# Reading an antibody interface on a Rieske domain

A tryptophan on a strand, just beyond a methionine and an alanine, is the most distinctive residue of this site. It belongs to our target, a Rieske domain-containing protein from the FCB group.

Target sequence: MSPFDLKAWMGGGSSPPEDDGRKFVRVGKVADLPPAAGKVVMVMAWDVGLFNCSGTFKAVENACPHNNRPIGTVEFDDEHVTCLWHGLRFAFDTGVCPEAVHYRVQTYTVKVIDDEIWVSAFPDDPEGDA

Our binder is an antibody Fv, numbered sequentially along each chain.

Starting design: VH: QVQLQESGPGLVAPSQSLSITCTVSGFSLDLYSVNWVRQPPGKGLEWLGMITSQDVAFYNSALKSRLSISKDNSKSQVFLKMNSLHTDDTARYYCARNQGRRLLYWGQGTTVTVSS VL: DIVLTQSPASLSASVGETVTITCRASGNVGNMVAWYQQKQGKSPQLLVYYTNRLADGVPSRFSGSGSGTQYSLKINSLQPDDFGSYYCQHSVDGFTFGGGTKLEIK

Predicted complex (target, then binder):
Amino acid sequence: MSPFDLKAWMGGGSSPPEDDGRKFVRVGKVADLPPAAGKVVMVMAWDVGLFNCSGTFKAVENACPHNNRPIGTVEFDDEHVTCLWHGLRFAFDTGVCPEAVHYRVQTYTVKVIDDEIWVSAFPDDPEGDA
Amino acid sequence: QVQLQESGPGLVAPSQSLSITCTVSGFSLDLYSVNWVRQPPGKGLEWLGMITSQDVAFYNSALKSRLSISKDNSKSQVFLKMNSLHTDDTARYYCARNQGRRLLYWGQGTTVTVSS
Amino acid sequence: DIVLTQSPASLSASVGETVTITCRASGNVGNMVAWYQQKQGKSPQLLVYYTNRLADGVPSRFSGSGSGTQYSLKINSLQPDDFGSYYCQHSVDGFTFGGGTKLEIK
């Protein structure tokens, strides 16, 4: 077999991951987003907040459902991002605001491969939503 | 309060270029994307393209060769240019701000008639 | 490119009836479907996003549903103010609208 090194062939590092048939978009390198830092990245045409939560990368849509403003990437901990405007918190794992559970943001799946950060092109599907 | 307002030429001759300005207020173009949508008389909505908060433009693939979207953040203005106009380009042109994957705020639209 | 086919193209119904408008996608849209209402001479207004989430201020008699390639907008207990045109839209990469459904009151 003549193995083809997709990493070298693509010129941009690692191959795109696949998870449950979902596409992923490369959004940057791990070295460019240190722990306790966040930034807005583009996933296709969409603004997504990307956060380094103690070495684990989390991503949510950058749109607060309460006031339709960007959530921001400044105030967060390992479990929640806090909206700049009204202080509402959204859980990274579920997208839900604990204080008012009818507020929800879309979440994205993040993978790290060869020190590159990849974000799912589609938002996560809400489990059990009929 | 979020507002978008389109300003265009009204009447344009075929083969010429269309320029429309969207003036926005109540939000910063540094933080939000703005979209262009048109609607020919009696017909449906057609997305033309968007310019993102990161200054990246995306276009409807069928029209991409004739479209240019730009902005001036300091003036709160977004610009649509369309070259090589045909009478089929007669439409009401809207600008709209998306919130994520939904077009939440719309301008009133401006009518452009392409006629000789 | 993923196209959206709306049906019916036009529909007449009486006040108080329930109607359903459908939207079929030619490929996977990942539940990223929104619905808009447009009254004569007015700008479109968002009704539903992400398949089944009501926009602020939209009456609960509107509801969205669907998955895969099939999506629907249901309007319970039609009111006189509900007539106009309805558009589905997906947001896979940019935006794409369906062809529209004109709802007329009998």
């Amino acid at each position: 077999m003549s193995p083809f090194d997709l990493k070298a062939w693509m010129g941009g590092g690692s191959s795109p991951p696949e998870d449950d048939g979902r596409k992923f978009v490369r959004v940057g390198k791990v070295a460019d987003l240190p722990p306790a830092a966040g930034k807005v990245v583009m996933v296709m045409a969409w603004d997504v907040g990307l956060f380094n939560c103690s070495g684990t990368f989390k991503a949510v849509e950058n749109a607060c459902p309460h006031n339709n403003r960007p959530i921001g990437t400044v105030e967060f901990d390992d479990e929640h991002v806090t909206c700049l405007w009204h202080g509402l918190r959204f859980a990274f794992d579920t997208g839900v605001c604990p204080e008012a559970v009818h507020y929800r943001v879309q979440t994205y799946t993040v993978k790290v491969i060869d020190d590159e950060i990849w974000v799912s092109a589609f938002p996560d599907d809400p489990e059990g939503d009929a | 309060q979020v507002q978008l307002q389109e300003s265009g030429p009204g009447l344009v001759a075929p083969s010429q270029s269309l320029s429309i300005t969207c003036t926005v207020s109540g939000f910063s173009l540094d933080l939000y994307s703005v979209n262009w949508v048109r609607q020919p008389p009696g017909k449906g909505l057609e997305w033309l393209g968007m310019i993102t908060s990161q200054d990246v433009a995306f276009y409807n693939s069928a029209l991409k060769s004739r479209l240019s979207i730009s902005k001036d953040n300091s003036k709160s203005q977004v610009f649509l240019k369309m070259n090589s106009l045909h009478t089929d380009d007669t439409a009401r042109y809207y600008c709209a701000r998306n919130q994520g994957r939904r077009l939440l705020y719309w301008g009133q639209g401006t009518t452009v008639t392409v006629s000789s | 490119d993923i196209v959206l086919t709306q049906s019916p193209a036009s529909l007449s119904a009486s006040v108080g009836e329930t109607v359903t408008i459908t939207c079929r996608a030619s490929g996977n849209v990942g539940n990223m479907v929104a619905w808009y209402q447009q009254k004569q001479g007015k700008s479109p207004q968002l009704l539903v996003y992400y398949t089944n989430r009501l926009a602020d201020g939209v009456p609960s008699r509107f509801s969205g549903s669907g998955s895969g390639t099939q999506y629907s907008l249901k309007i319970n207990s039609l009111q006189p103010d509900d007539f106009g045109s309805y558009y589905c839209q997906h947001s896979v990469d940019g935006f794409t609208f369906g062809g529209g459904t004109k709802l007329e009151i009998k």

Every structure and change in binding here comes from computer prediction, with nothing measured at the bench. Each candidate is built on, and compared with, the best design so far, which we call the baseline.

## 1. Light G94N

With G94N in CDR-L3, predicted affinity falls sharply. Light Gly94 only grazes the target's Ala45 and Trp46, and with asparagine there is no reliable pose to inspect, so the cause stays open. We keep glycine.

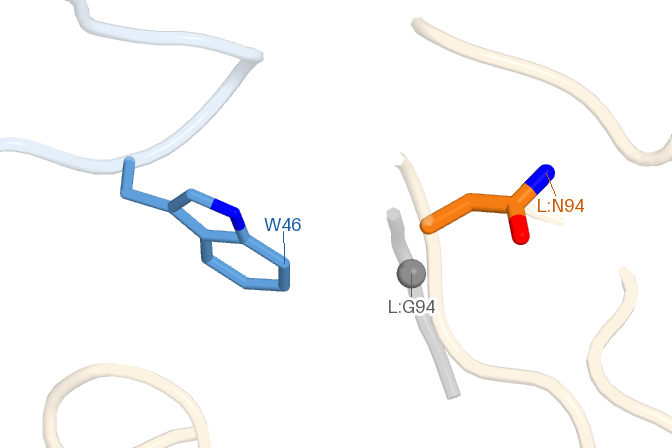
Light G94N beside target Trp46, with the old side chain gray, the new one orange and target residues blue. These views use one predicted model apiece and draw its polar contacts as dashes; the description keeps to bonds found in a majority of the models.

## 2. Light G30R

G30R in CDR-L1 makes the modelled interaction stronger. Glycine hardly reaches target Phe122. Arginine lies against that ring, hydrogen-bonds to the Pro123 backbone and forms a salt bridge with Asp125. A long, positive side chain seems well suited to this acidic loop. Light Tyr50 also shifts, leaving the target's Asp124 and Pro126 for a hydrogen bond with Glu61. This becomes the baseline.

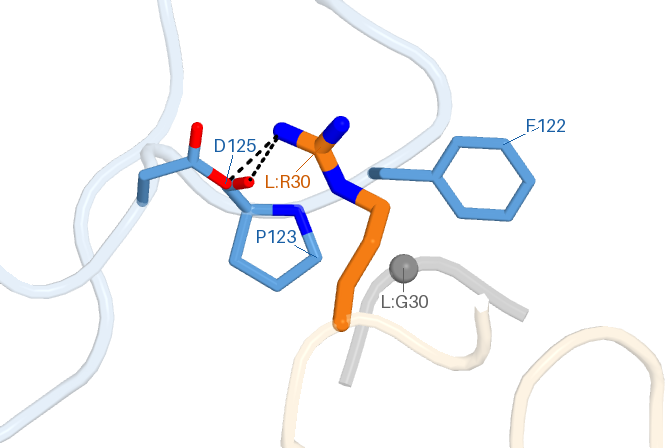
Light G30R with target Phe122, Pro123 and Asp125.

## 3. Heavy S53H

Put S53H into CDR-H2, and the modelled interaction gets much weaker. Histidine retains serine's hydrogen bond to target Asp47 and adds packing there. Elsewhere, however, heavy Val56 leaves target Met42, and heavy Arg97 and Gln99 lose bonds to the backbone of target Asn68 and Cys64. The ring may unsettle the wider fit. Serine stays.

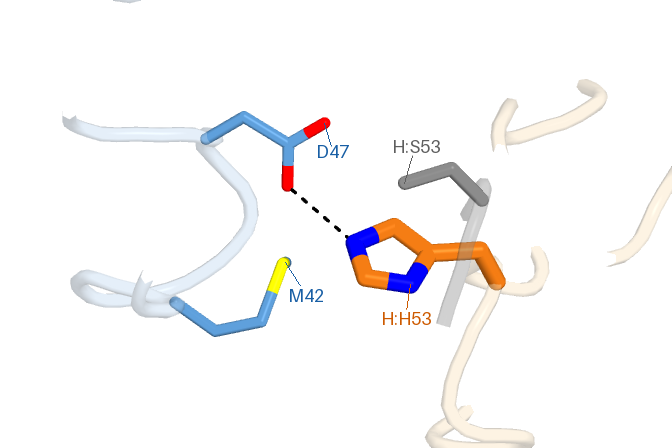
Heavy S53H near target Met42 and Asp47.

## 4. Heavy Q99L

Predicted affinity rises with Q99L in CDR-H3. Glutamine rests on the target's Ala63 and Asn68 and hydrogen-bonds to the backbone of Cys64 and Arg69. Leucine gives up those bonds but extends the packing to Arg69. Apparently a snug nonpolar fit is worth more here. Leucine joins the baseline.

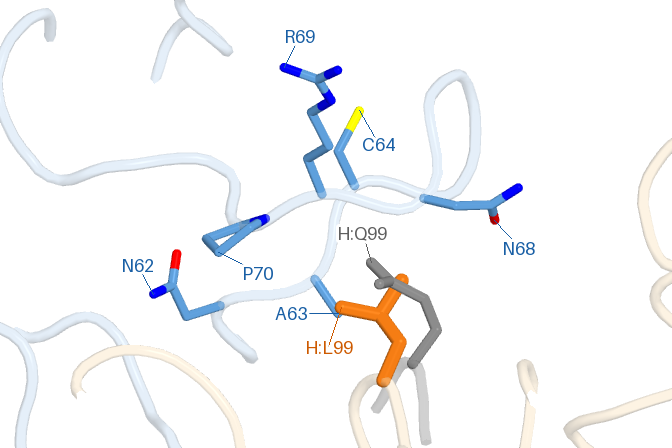
Heavy Q99L with target Ala63, Cys64, Asn68 and Arg69.

## 5. Heavy Y32L and F58M

Pairing Y32L in CDR-H1 with F58M in CDR-H2 leaves predicted affinity about level. Leucine covers target Pro70, as tyrosine does. Methionine keeps phenylalanine's contact with target Ala45 but drops Phe4 and Met44, suggesting some slack at this edge. Neither substitution is retained.

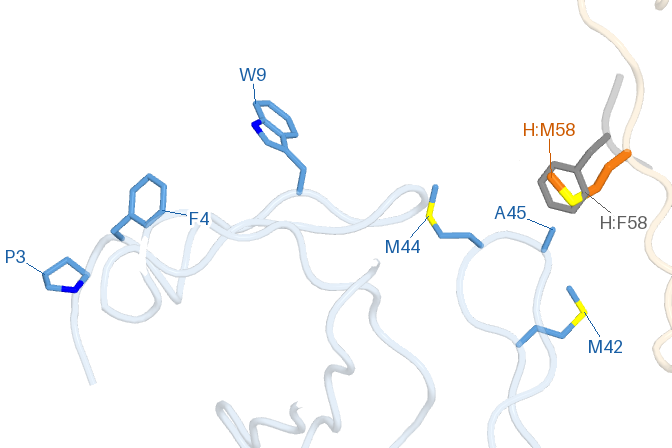
Heavy F58M near target Phe4, Met44 and Ala45.

## 6. Heavy Q54F and light D93L

Together, Q54F in CDR-H2 and D93L in CDR-L3 strengthen the modelled interaction. Where glutamine meets only target Met42, phenylalanine spreads over Val40, Val41 and Met42. On the light chain, aspartate sits against target Pro3, while leucine finds Phe122. Both put nonpolar side chains on nonpolar surfaces, a plausible benefit, although we cannot divide the credit. Both enter the baseline.

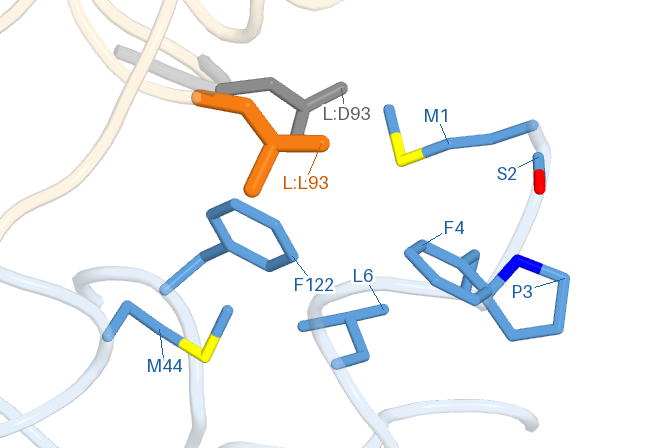
Light D93L with target Pro3, Phe4 and Phe122.

## 7. Heavy F54L and light S91D

Combine F54L in CDR-H2 with S91D in CDR-L3, and predicted affinity drops steeply. Leucine holds target Val41 and Met42 but loses Val40. Aspartate, like serine, sits against target Trp46, where a partly buried charge could be costly. Light Tyr50 also leaves target Glu61. Either substitution could be responsible, and we discard both.

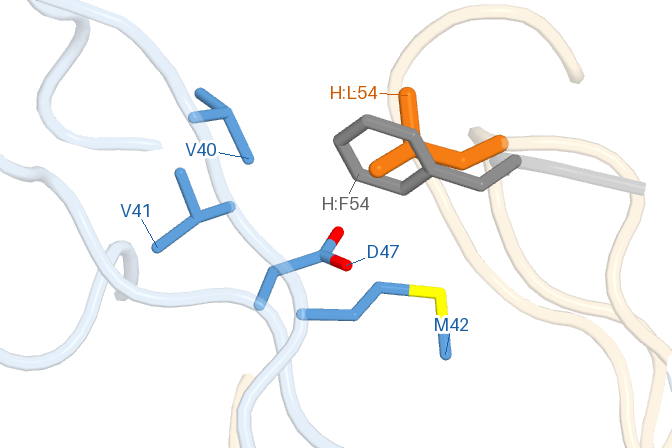
Heavy F54L beside target Val40, Val41 and Met42.

## 8. Heavy S53L

S53L in CDR-H2 leaves the modelled interaction essentially unchanged. Leucine trades the hydrogen bond to target Asp47 for packing, and heavy Phe54 now touches Asp47 too. So that bond looks dispensable, and size alone is unlikely to explain the histidine result. The baseline keeps serine.

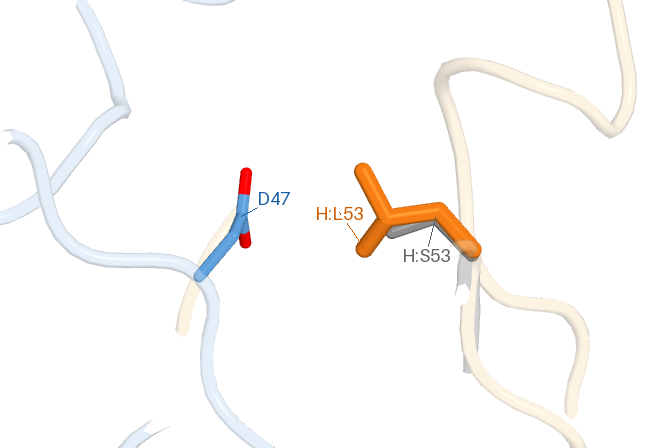
Heavy S53L next to target Asp47.

## 9. Heavy L99E

The modelled interaction gets weaker with L99E in CDR-H3. Of leucine's target partners, Ala63, Asn68 and Arg69, glutamate retains only Asn68. It gains no salt bridge with Arg69, so it probably pays for shedding water while covering less surface. We stay with leucine.

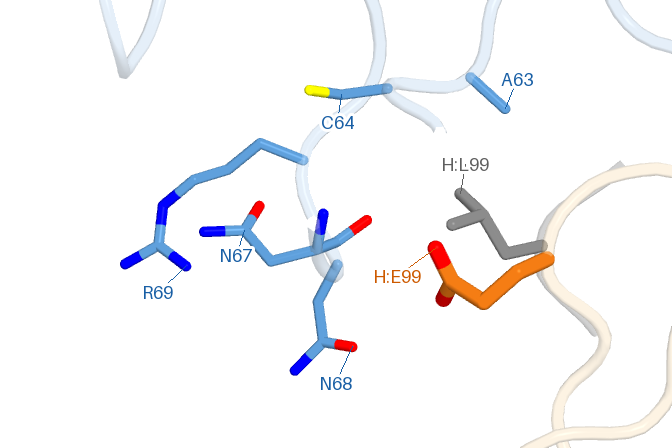
Heavy L99E with target Ala63, Asn68 and Arg69.

## 10. Heavy L104D

For L104D, also in CDR-H3, predicted affinity goes up. Leucine simply leans on target Asn68, whereas aspartate both packs and hydrogen-bonds there. Heavy Tyr32 gains a bond to the Asn68 backbone as heavy Arg97 loses one, and heavy Leu31 and Leu99 settle against target Pro70. This carboxylate has a polar partner, which may explain why it fits. We carry it forward.

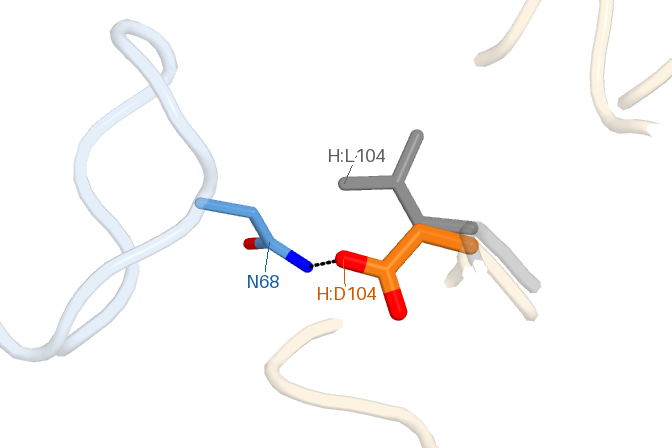
Heavy L104D beside target Asn68.

## 11. Heavy L99W

L99W in CDR-H3 lowers predicted affinity. Tryptophan keeps leucine's packing, adds target Asn62 and exchanges a hydrogen bond to Asn68 for one to the Cys64 backbone. But notice the neighbours: heavy Arg102 loses its bond to Asn68, and heavy Asp104 stops packing there. The large ring seems to disturb them, and leucine remains.

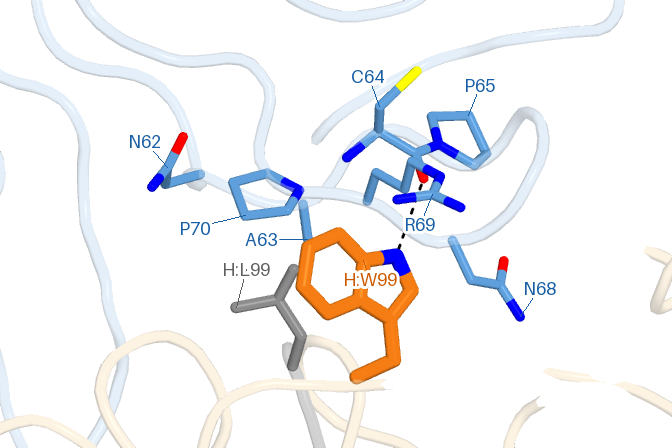
Heavy L99W among target Asn62, Ala63, Cys64, Asn68, Arg69 and Pro70.

## 12. Light Y50Q and T96F

With Y50Q in CDR-L2 and T96F in CDR-L3, predicted affinity holds steady. Glutamine only brushes target Gln106, where tyrosine packs. Phenylalanine reaches target Phe4, where threonine has no lasting contact, while light Ser91 slips off target Trp46. Gains and losses may cancel. The baseline stands.

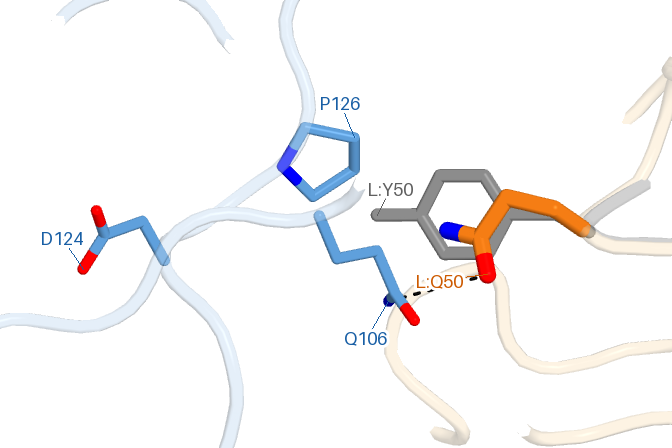
Light Y50Q near target Gln106.

## 13. Light L93M and G94L

The adjacent CDR-L3 substitutions L93M and G94L make little difference to the modelled interaction. Methionine keeps leucine's contact with target Phe122 and swaps Phe4 for Met44. Light Leu94, like glycine, scarcely meets target Trp46. Since leucine is tolerated in this pair, bulk alone seems a poor explanation for the earlier asparagine result. We adopt neither.

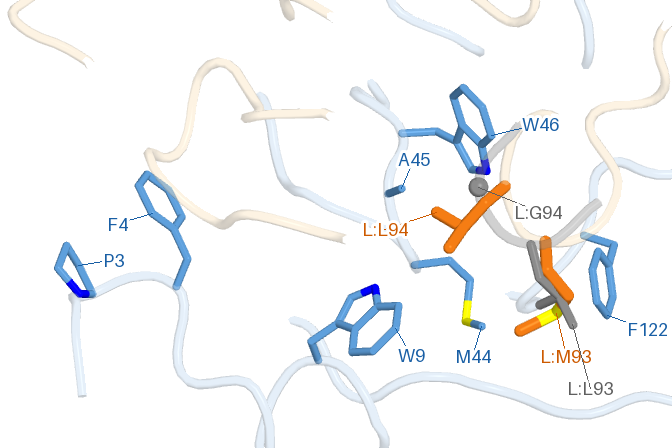
Light L93M and G94L near target Phe4, Met44, Trp46 and Phe122.

## 14. Light D56E

Predicted affinity stays about the same after D56E in CDR-L2. Aspartate hydrogen-bonds to the backbone of target Asn67, while the longer glutamate makes only glancing contact. That bond may matter little, or be offset as light Tyr50 bonds to target Gln106 and light Leu93 reaches target Trp9. Aspartate is kept.

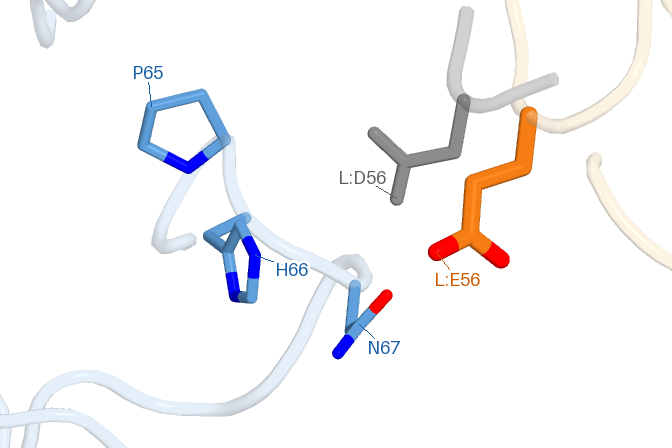
Light D56E beside target Asn67.

## 15. Heavy T52W

T52W in CDR-H2 leaves the modelled interaction far weaker. Threonine nestles against the target's Met42 and Ala45. Tryptophan covers Val41, Met42 and Asp47, hydrogen-bonding to the last. Meanwhile heavy Phe54 loses Val41 and Met42, and heavy Ser53 loses its bond to Asp47. The ring appears to displace its own neighbours, so threonine stays.

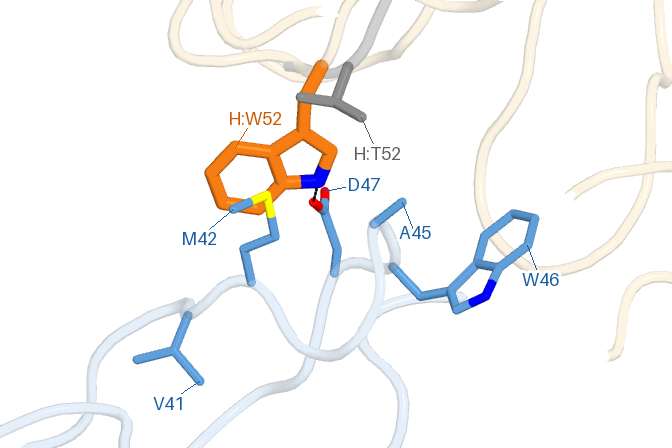
Heavy T52W with target Val41, Met42, Ala45 and Asp47.

## What this target wants

The best design overall is candidate 10, carrying heavy Q54F, Q99L and L104D with light G30R and D93L. Its interface is confidently modelled, and its predicted affinity is far above that of the starting design.

Final design: VH: QVQLQESGPGLVAPSQSLSITCTVSGFSLDLYSVNWVRQPPGKGLEWLGMITSFDVAFYNSALKSRLSISKDNSKSQVFLKMNSLHTDDTARYYCARNLGRRLDYWGQGTTVTVSS VL: DIVLTQSPASLSASVGETVTITCRASGNVRNMVAWYQQKQGKSPQLLVYYTNRLADGVPSRFSGSGSGTQYSLKINSLQPDDFGSYYCQHSVLGFTFGGGTKLEIK

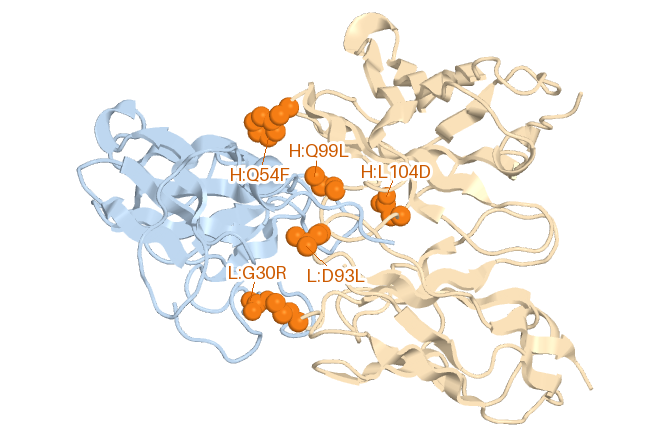
The final complex, with the target pale blue, the binder pale orange and side chains that differ from the start as orange spheres.

Around the target's Asn68 loop, the predictions favor a medium-sized nonpolar side chain at heavy 99 and a short hydrogen-bond acceptor at heavy 104. By target Pro123 and Asp125, they favor a long, positive side chain at light 30.

They also favor phenylalanine at heavy 54, over the target's Val40 to Met42, together with leucine at light 93, against Phe122, though these are introduced only as a pair. Target Trp46 remains cradled by light Ser91, light Phe95 and heavy Arg101.

The predictions argue against tryptophan at heavy 52 or 99, glutamate at heavy 99, histidine at heavy 53, asparagine at light 94, and heavy Leu54 combined with light Asp91. Above all, they favor side chains that match the local chemistry while leaving their neighbours' contacts in place.